The starting design is a 122-residue nanobody that sits against a hexapeptide-repeat transferase protein from Flavobacterium urumqiense. The binding effects described here, like the structures behind them, are computed rather than measured.

Target sequence: MVLDRLLFIIYGVELMSFSVNVKHLSMTHPGGVLLGGNGIYSEGRVVIMSGVKFGGKSPSDPLYKEKHQIQRVFELGDNVVIGTSSVVLGPITICDNVTIAAMSLVNKSITEPGIYAGIPAKKLSDKITYEWL

Starting nanobody sequence: QVQLVESGGGLVQAGGSLRLSCAASGLTFGISTMGWFRQAPGKEREFVAAIVDDDTTAYADSVKGRFTISRDNSKNTQYLQMNSLKPEDTAVYYCAAGRGYGVRRASRYDYWGQGTQVTVSS

A model of the two together, with the target as the first chain:
Amino acid sequence: MVLDRLLFIIYGVELMSFSVNVKHLSMTHPGGVLLGGNGIYSEGRVVIMSGVKFGGKSPSDPLYKEKHQIQRVFELGDNVVIGTSSVVLGPITICDNVTIAAMSLVNKSITEPGIYAGIPAKKLSDKITYEWL
Amino acid sequence: QVQLVESGGGLVQAGGSLRLSCAASGLTFGISTMGWFRQAPGKEREFVAAIVDDDTTAYADSVKGRFTISRDNSKNTQYLQMNSLKPEDTAVYYCAAGRGYGVRRASRYDYWGQGTQVTVSS
């Protein structure tokens, strides 16, 4: 709790550290990041760019309540990159090898590798990139 | 204990259809992704299809357009409808359950059924 408040004061990053369980998390430019909802889980490599917001779609949704209870609202694969100022609304699953371009809205699970962009995010290509790791 | 039991396999002619079922019991919270994998003799187990917690689906390229995964949460059962079957679809089909991330990777699934044989004759 105290350390989470210091991160907010110093870097402008809002998170509940007990609910962030990512094996390899990279936030090169963490300003404006909100790791909301209850539970971001990954056993892989995740890159979260500046201004990215994680949140819930609806607090009354039974699926959200279920996932919230076990701290698994966001389930992320390996090599998941979330571009600057994108919004991710859970509960959601993102498979391995997904890149979300800047300023995108991810409000539905992503089950095919590739590059996604837009509001709402849609697949732009099948390309798999490792450039941000 | 979590148990997954496949049924619906068998012998079918090319161009035919089969529907596989996977009945689940004992699933714990957080086990919300259901998947199908298959293994032909002498080959590695390969991804076929999955359905994740918000009912978004995934398919291997080789089955896309021919196979449909679905589930009935009231019965804790998932289904794989296999249409336009080809001899190369011949394999043992395994039902799997897991937590969702890494959807297409077998190593990310915690629980597995015993398998059901599908044989497609030419």

Numbering runs sequentially along each chain. The binder's CDR1 reaches a target helix at I70, while CDR2 extends from target L63 and K67 across T93 to the K108–T111 stretch. CDR3 spans target Y41 to P113 and forms salt bridges with target E43 and D96. Binder framework residue K64 pairs with target E112.

Relative to the starting design, T56N greatly weakens the predicted association. The CDR2 threonine rests against target K108, S109 and T111, whereas the asparagine variant cannot be placed reliably. The compact, branched threonine may fit this loop better than a more polar amide, and it stays.

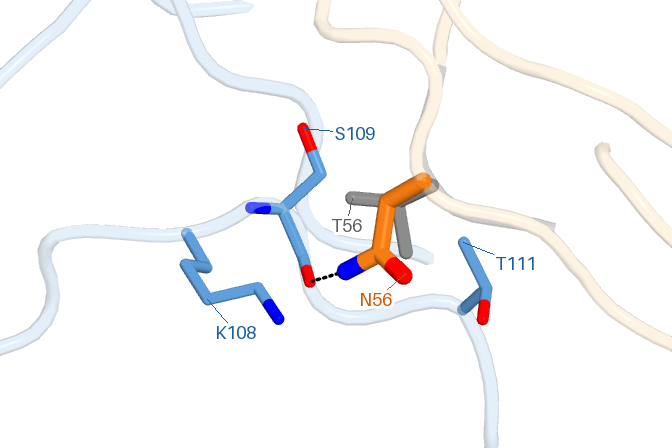
T56N beside target K108, S109 and T111, with the old side chain gray, the new one orange and target residues blue. Dashes in these pictures mark polar contacts in a single prediction; the text follows the consensus of the predictions, so the two can differ.

In the R105S variant, the modelled interaction is essentially preserved. The CDR3 serine gives up the arginine's salt bridge to target D96 and finds no lasting partner, but binder R108 takes over the pairing. This substitute may explain the tolerance. With nothing gained, R105 remains.

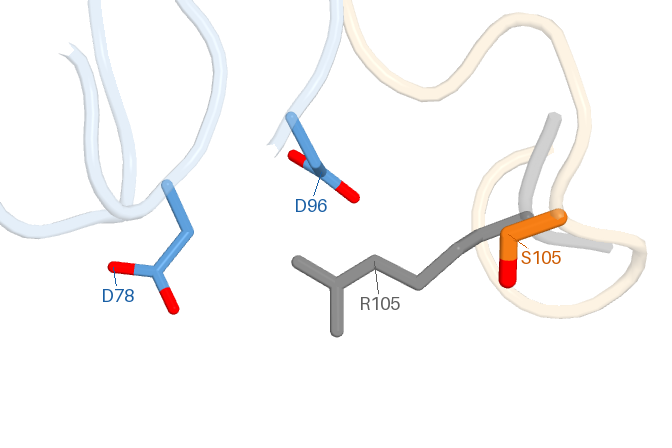
R105S with target D78 and D96.

For the G100Y variant, predicted affinity falls steeply. The CDR3 glycine only grazes target T93, and with tyrosine no dependable binding arrangement emerges. Glycine may supply clearance or a backbone bend that a large ring cannot, so the starting design remains the running best.

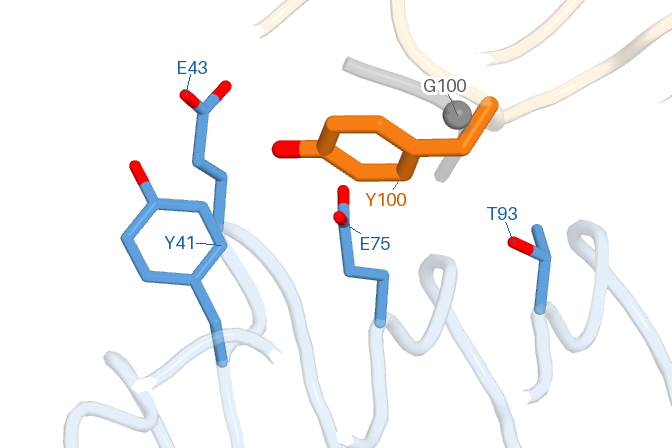
G100Y with target Y41, E43, E75 and T93.

Relative to the running best, S32T/D53M strengthens the predicted association. In CDR1, serine's glancing contact with target K67 becomes a hydrogen bond and close packing from threonine. In CDR2, methionine gives up aspartate's salt bridge to K67 but reaches beyond target L63 to K67, E75, P91, I92 and T93. The backbone of binder G30 also gains a hydrogen bond to K67. Broader packing plausibly outweighs the lost charge pair, although this variant cannot divide the credit between the changes. Both are carried forward.

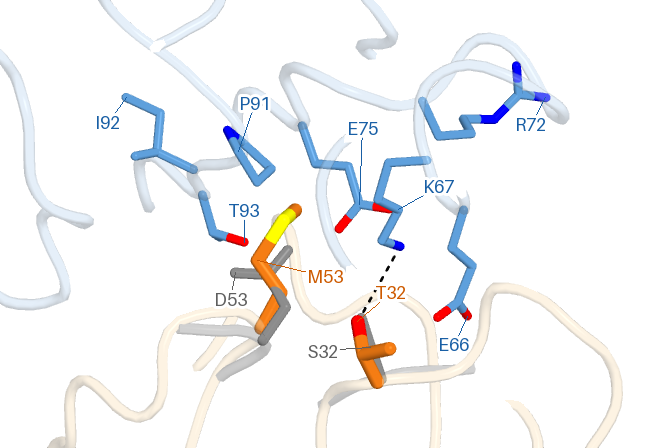
S32T/D53M with target E66, K67, R72, E75, P91, I92 and T93.

In the T56D variant, the modelled interaction is much weakened. Aspartate forms a salt bridge with target K108 and a hydrogen bond to the S109 backbone, but leaves T111. Binder A58 also loses T111, and binder M53 loses target T93. Together with T56N, this suggests that threonine's shape helps seat CDR2 in a way that new polar bonds do not replace. T56 is kept.

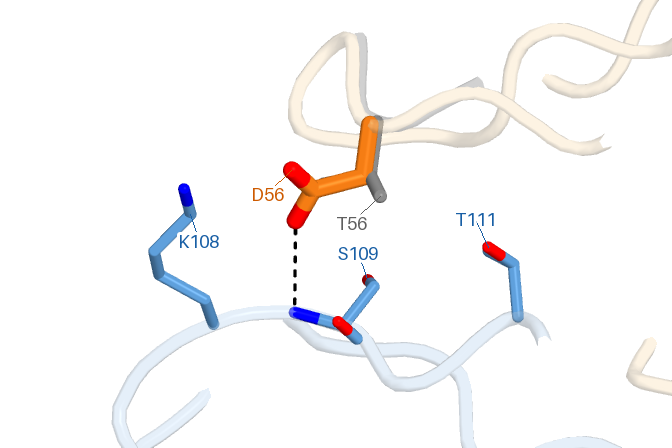
T56D with target K108, S109 and T111.

For the V103F variant, predicted affinity rises. The CDR3 valine lies against target C95 and T111, and phenylalanine keeps both while extending to T93, which binder M53 relinquishes. The backbone of binder R99 gains a hydrogen bond to target K67. The larger nonpolar side chain probably covers this uncharged patch more fully, and F103 joins the running best.

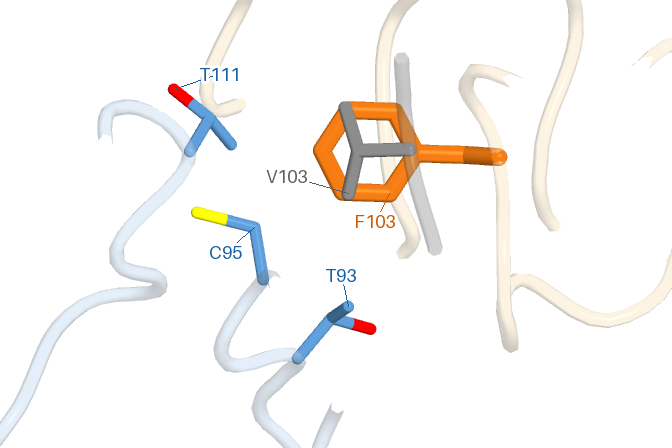
V103F with target T93, C95 and T111.

Relative to the running best, M53D leaves the predicted association about the same. The restored aspartate bridges to target K67 and hydrogen-bonds to T93, but gives up packing against P91 and I92 and lies near the like charge of E75. Binder G30 and T32 lose their hydrogen bonds to K67. Polar bonding and broad packing seem to be comparable solutions here, so methionine alone may not account for the earlier gain. M53 stays.

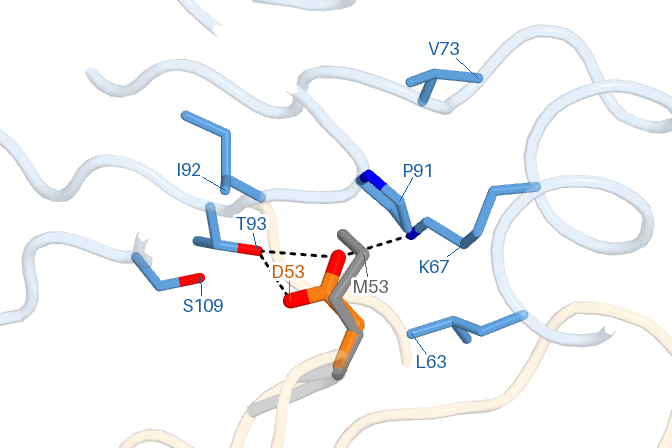
M53D with target L63, K67, V73, P91, I92, T93 and S109.

In the I31K variant, the modelled interaction is sharply weakened. The CDR1 isoleucine only brushes target E66, while lysine leans against L63 and uses its backbone to hydrogen-bond with E66 and K67. Binder F29, however, comes away from target E66, Q69 and I70. The new contacts apparently cost the loop its aromatic hold on the helix, and I31 is retained.

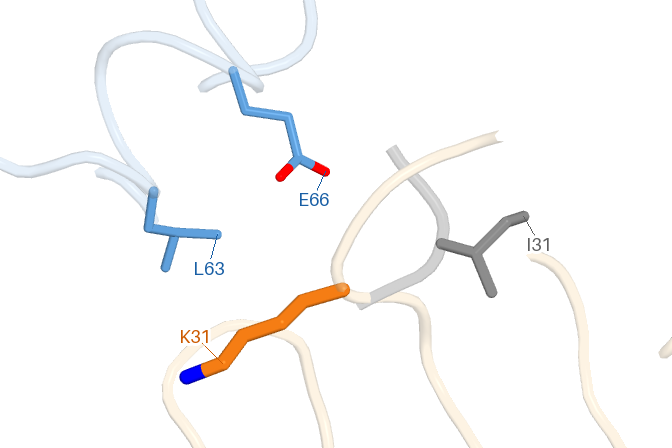
I31K with target L63 and E66.

For the Y101E variant, predicted affinity increases. Like tyrosine, the CDR3 glutamate lies against target Y41, S42 and E43 and hydrogen-bonds to the E43 backbone, but it trades L76 and G77 for packing against E75. Binder M53 regains target T93, and binder R99 and R108 settle against target R72 and E43, respectively. Placing an acid near E43 should be unfavorable, so the benefit may lie in these surrounding adjustments, though the contacts do not settle the matter. E101 is carried forward.

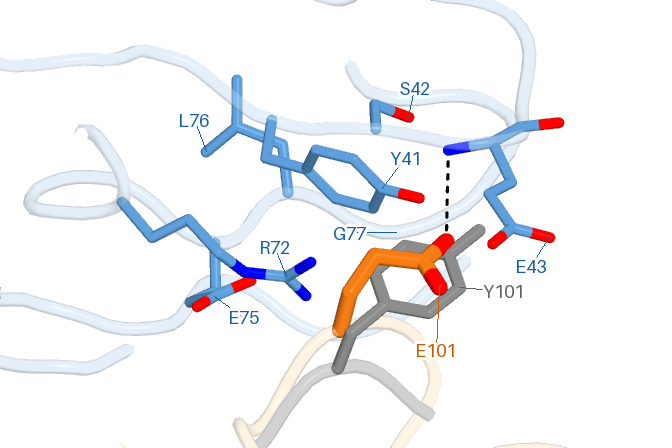
Y101E with target Y41, S42, E43, R72, E75, L76 and G77.

Relative to the running best, G102L/R108Y weakens the predicted association. Of these CDR3 changes, leucine, like glycine, only skims the target around G77 and D96, while tyrosine replaces arginine's salt bridge and packing at target E43 with a faint contact. Binder E101 gains a salt bridge to target R72, but binder R99 loses its backbone bond to target K67. Losing the E43 pairing is a plausible cause, although the changes are not tested separately. Neither is adopted.

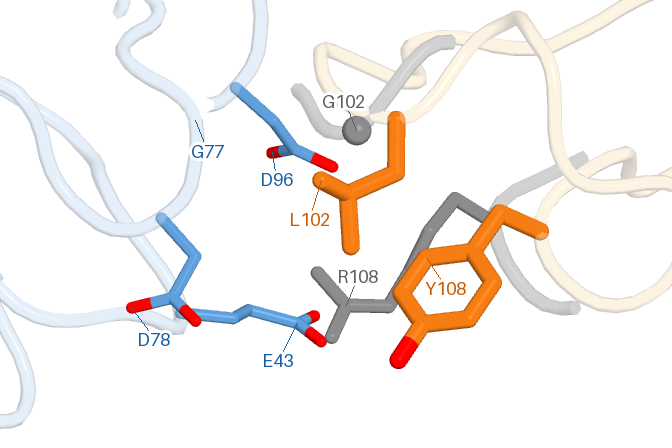
G102L/R108Y with target E43, G77, D78 and D96.

In the G100H variant, the modelled interaction is greatly weakened. Glycine lightly contacts target E75 and T93, and histidine achieves only similarly light contact with E43, R72 and E75. Binder E101 shifts from target Y41 and S42 to L76 and G77, and binder R99 again loses its bond to target K67. As with tyrosine, a ring here seems to disturb CDR3, so glycine stays.

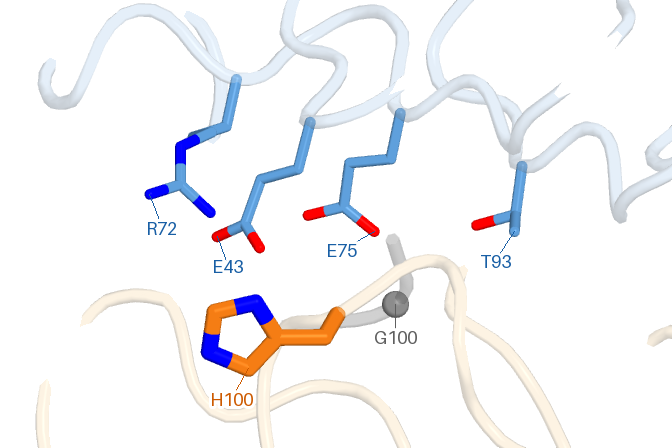
G100H with target E43, R72, E75 and T93.

For the E101H variant, predicted affinity falls. Histidine removes the like-charge pairing and hydrogen-bonds to target E43 and E75, yet it loses glutamate's packing against S42 and E75 and its bond to the E43 backbone. Binder R108 also stops resting against E43. Fit may matter more here than simple charge matching, and E101 remains.

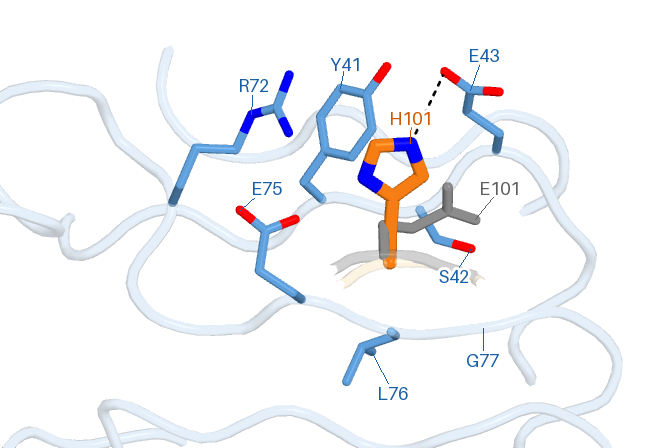
E101H with target Y41, S42, E43, R72, E75, L76 and G77.

Relative to the running best, G30W/V52L markedly weakens the predicted association. In CDR1, tryptophan loses glycine's backbone hydrogen bonds to target E66 and K67 and makes no persistent contact. In CDR2, leucine keeps valine's contact with target T93 but loses T111, and binder D54 loses its bond to the target S109 backbone. Either larger residue could be unseating its loop, and both are dropped.

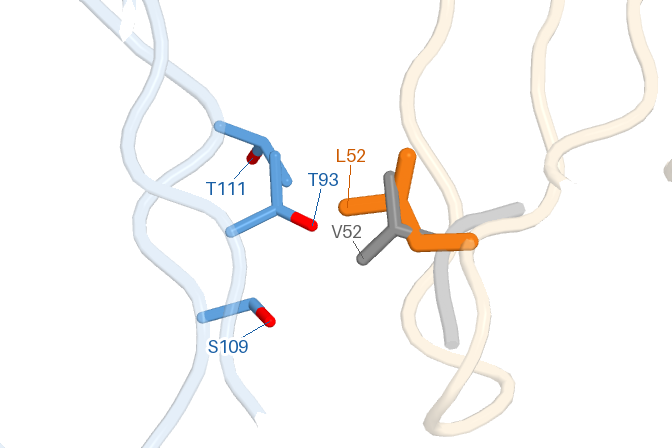
V52L with target T93, S109 and T111.

In the M53D/E101F variant, the modelled interaction is weakened. Aspartate exchanges part of methionine's packing for a salt bridge to target K67 and hydrogen bonds to T93 and S109. Phenylalanine adds contact with target L76 and G77 but cannot make glutamate's side-chain bond to the E43 backbone. Since M53D alone was roughly neutral, phenylalanine is the likelier cause, although that comparison predates E101. The running best stands.

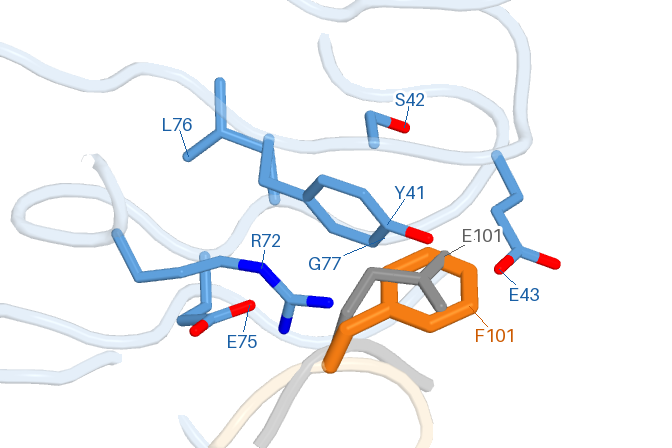
E101F with target Y41, S42, E43, R72, E75, L76 and G77.

For the F103Y variant, predicted affinity drops sharply. Tyrosine keeps the ring's contacts with target T93, C95 and T111 and adds a hydrogen bond to the T111 backbone, while binder E101 loses target S42. These small differences hardly explain so large a decline. The hydroxyl may be costly to bury or may strain the fit, and F103 stays.

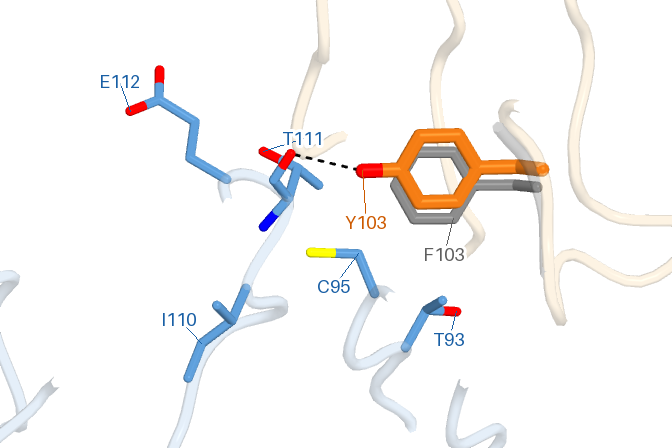
F103Y with target T93, C95, I110, T111 and E112.

Relative to the running best, A58Y greatly weakens the predicted association. The CDR2 alanine sets its methyl group against target T111, and the tyrosine variant yields no trustworthy docked structure. There is probably too little room for a ring, so alanine is retained.

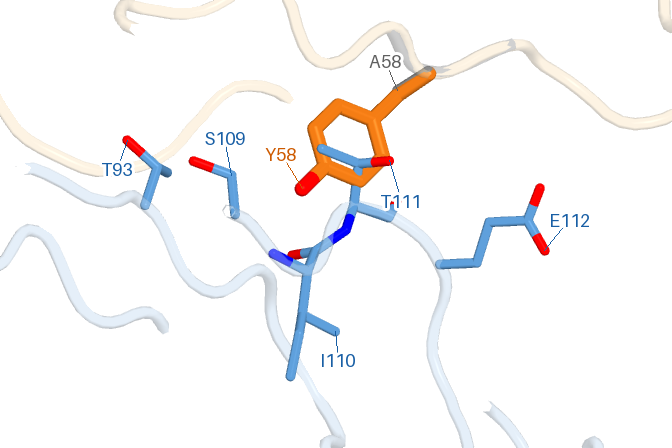
A58Y laid onto the earlier design's pose, with target T93, S109, I110, T111 and E112.

In the R104G variant, the modelled interaction is weakened. The CDR3 arginine hydrogen-bonds to the target T111 backbone, whereas glycine has no stable contact, and binder E101 loses its packing against target E75. The missing bond and a more flexible loop could both contribute. R104 remains.

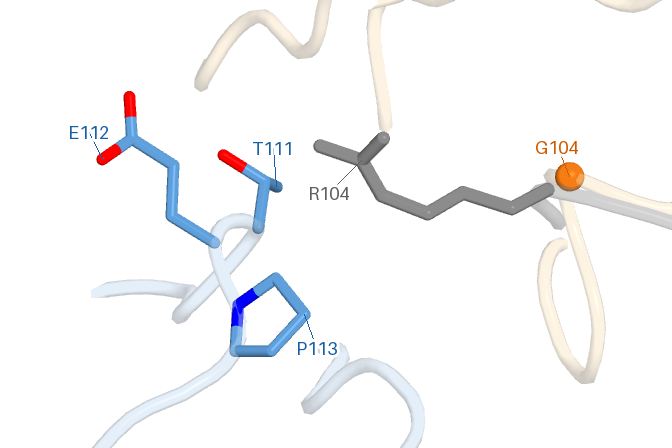
R104G with target T111, E112 and P113.

For the A58N variant, predicted affinity falls a long way. Asparagine keeps alanine's contact with target T111 and adds a hydrogen bond to its backbone. Elsewhere, binder M53, R99 and E101 lose contacts with target T93, K67 and S42, respectively. Together with A58Y, this suggests that extra bulk here shifts the binder, and the change is discarded.

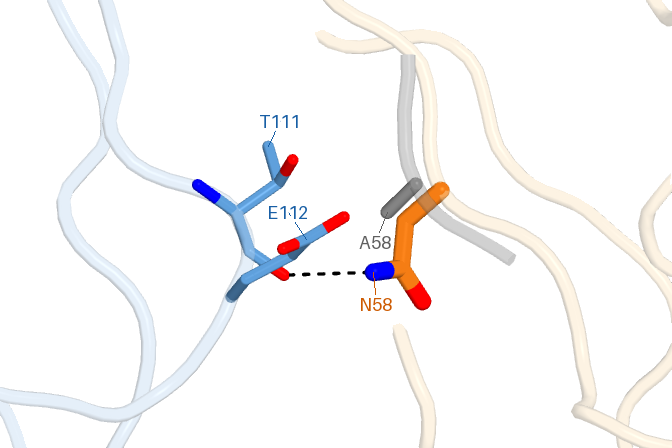
A58N with target T111 and E112.

The best design overall carries S32T/D53M/Y101E/V103F. It has a confidently modelled interface and is predicted to bind far better than the start.

Final nanobody sequence: QVQLVESGGGLVQAGGSLRLSCAASGLTFGITTMGWFRQAPGKEREFVAAIVMDDTTAYADSVKGRFTISRDNSKNTQYLQMNSLKPEDTAVYYCAAGRGEGFRRASRYDYWGQGTQVTVSS

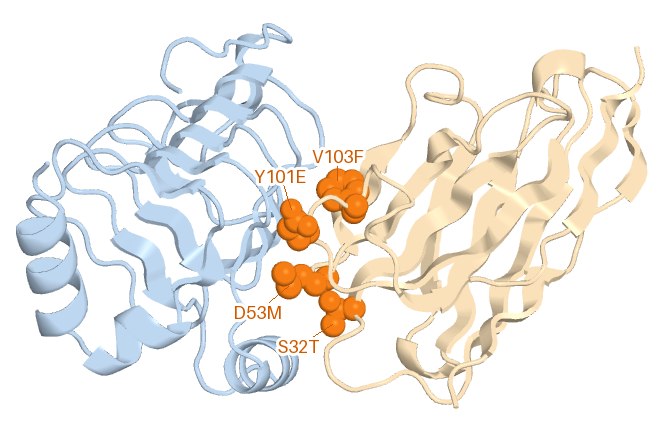
The final complex, with the target pale blue, the binder pale orange and side chains that differ from the start as orange spheres.

Against this target, the predictions favor a close fit around its T93, C95 and T111. On the binder, that means a nonpolar ring at F103, compact side chains at V52, T56 and A58, and hydrogen bonds from D54 and R104 to the target's S109–T111 stretch. The target helix is held by binder F29, the G30 backbone and T32, with I31 perhaps supporting the loop. Binder position 53 accepts either methionine's packing or aspartate's salt bridge. Near target Y41–E43, glutamate is the preferred residue tried at binder position 101, alongside G100 and R108, while R105 appears replaceable.

The predictions disfavor rings at binder position 100, larger residues at 58, an amide or acid at 56, lysine at 31 and a hydroxyl on the ring at 103. An added hydrogen bond or salt bridge is a poor guide on its own, since several variants gain one while losing neighboring contacts and predicted affinity.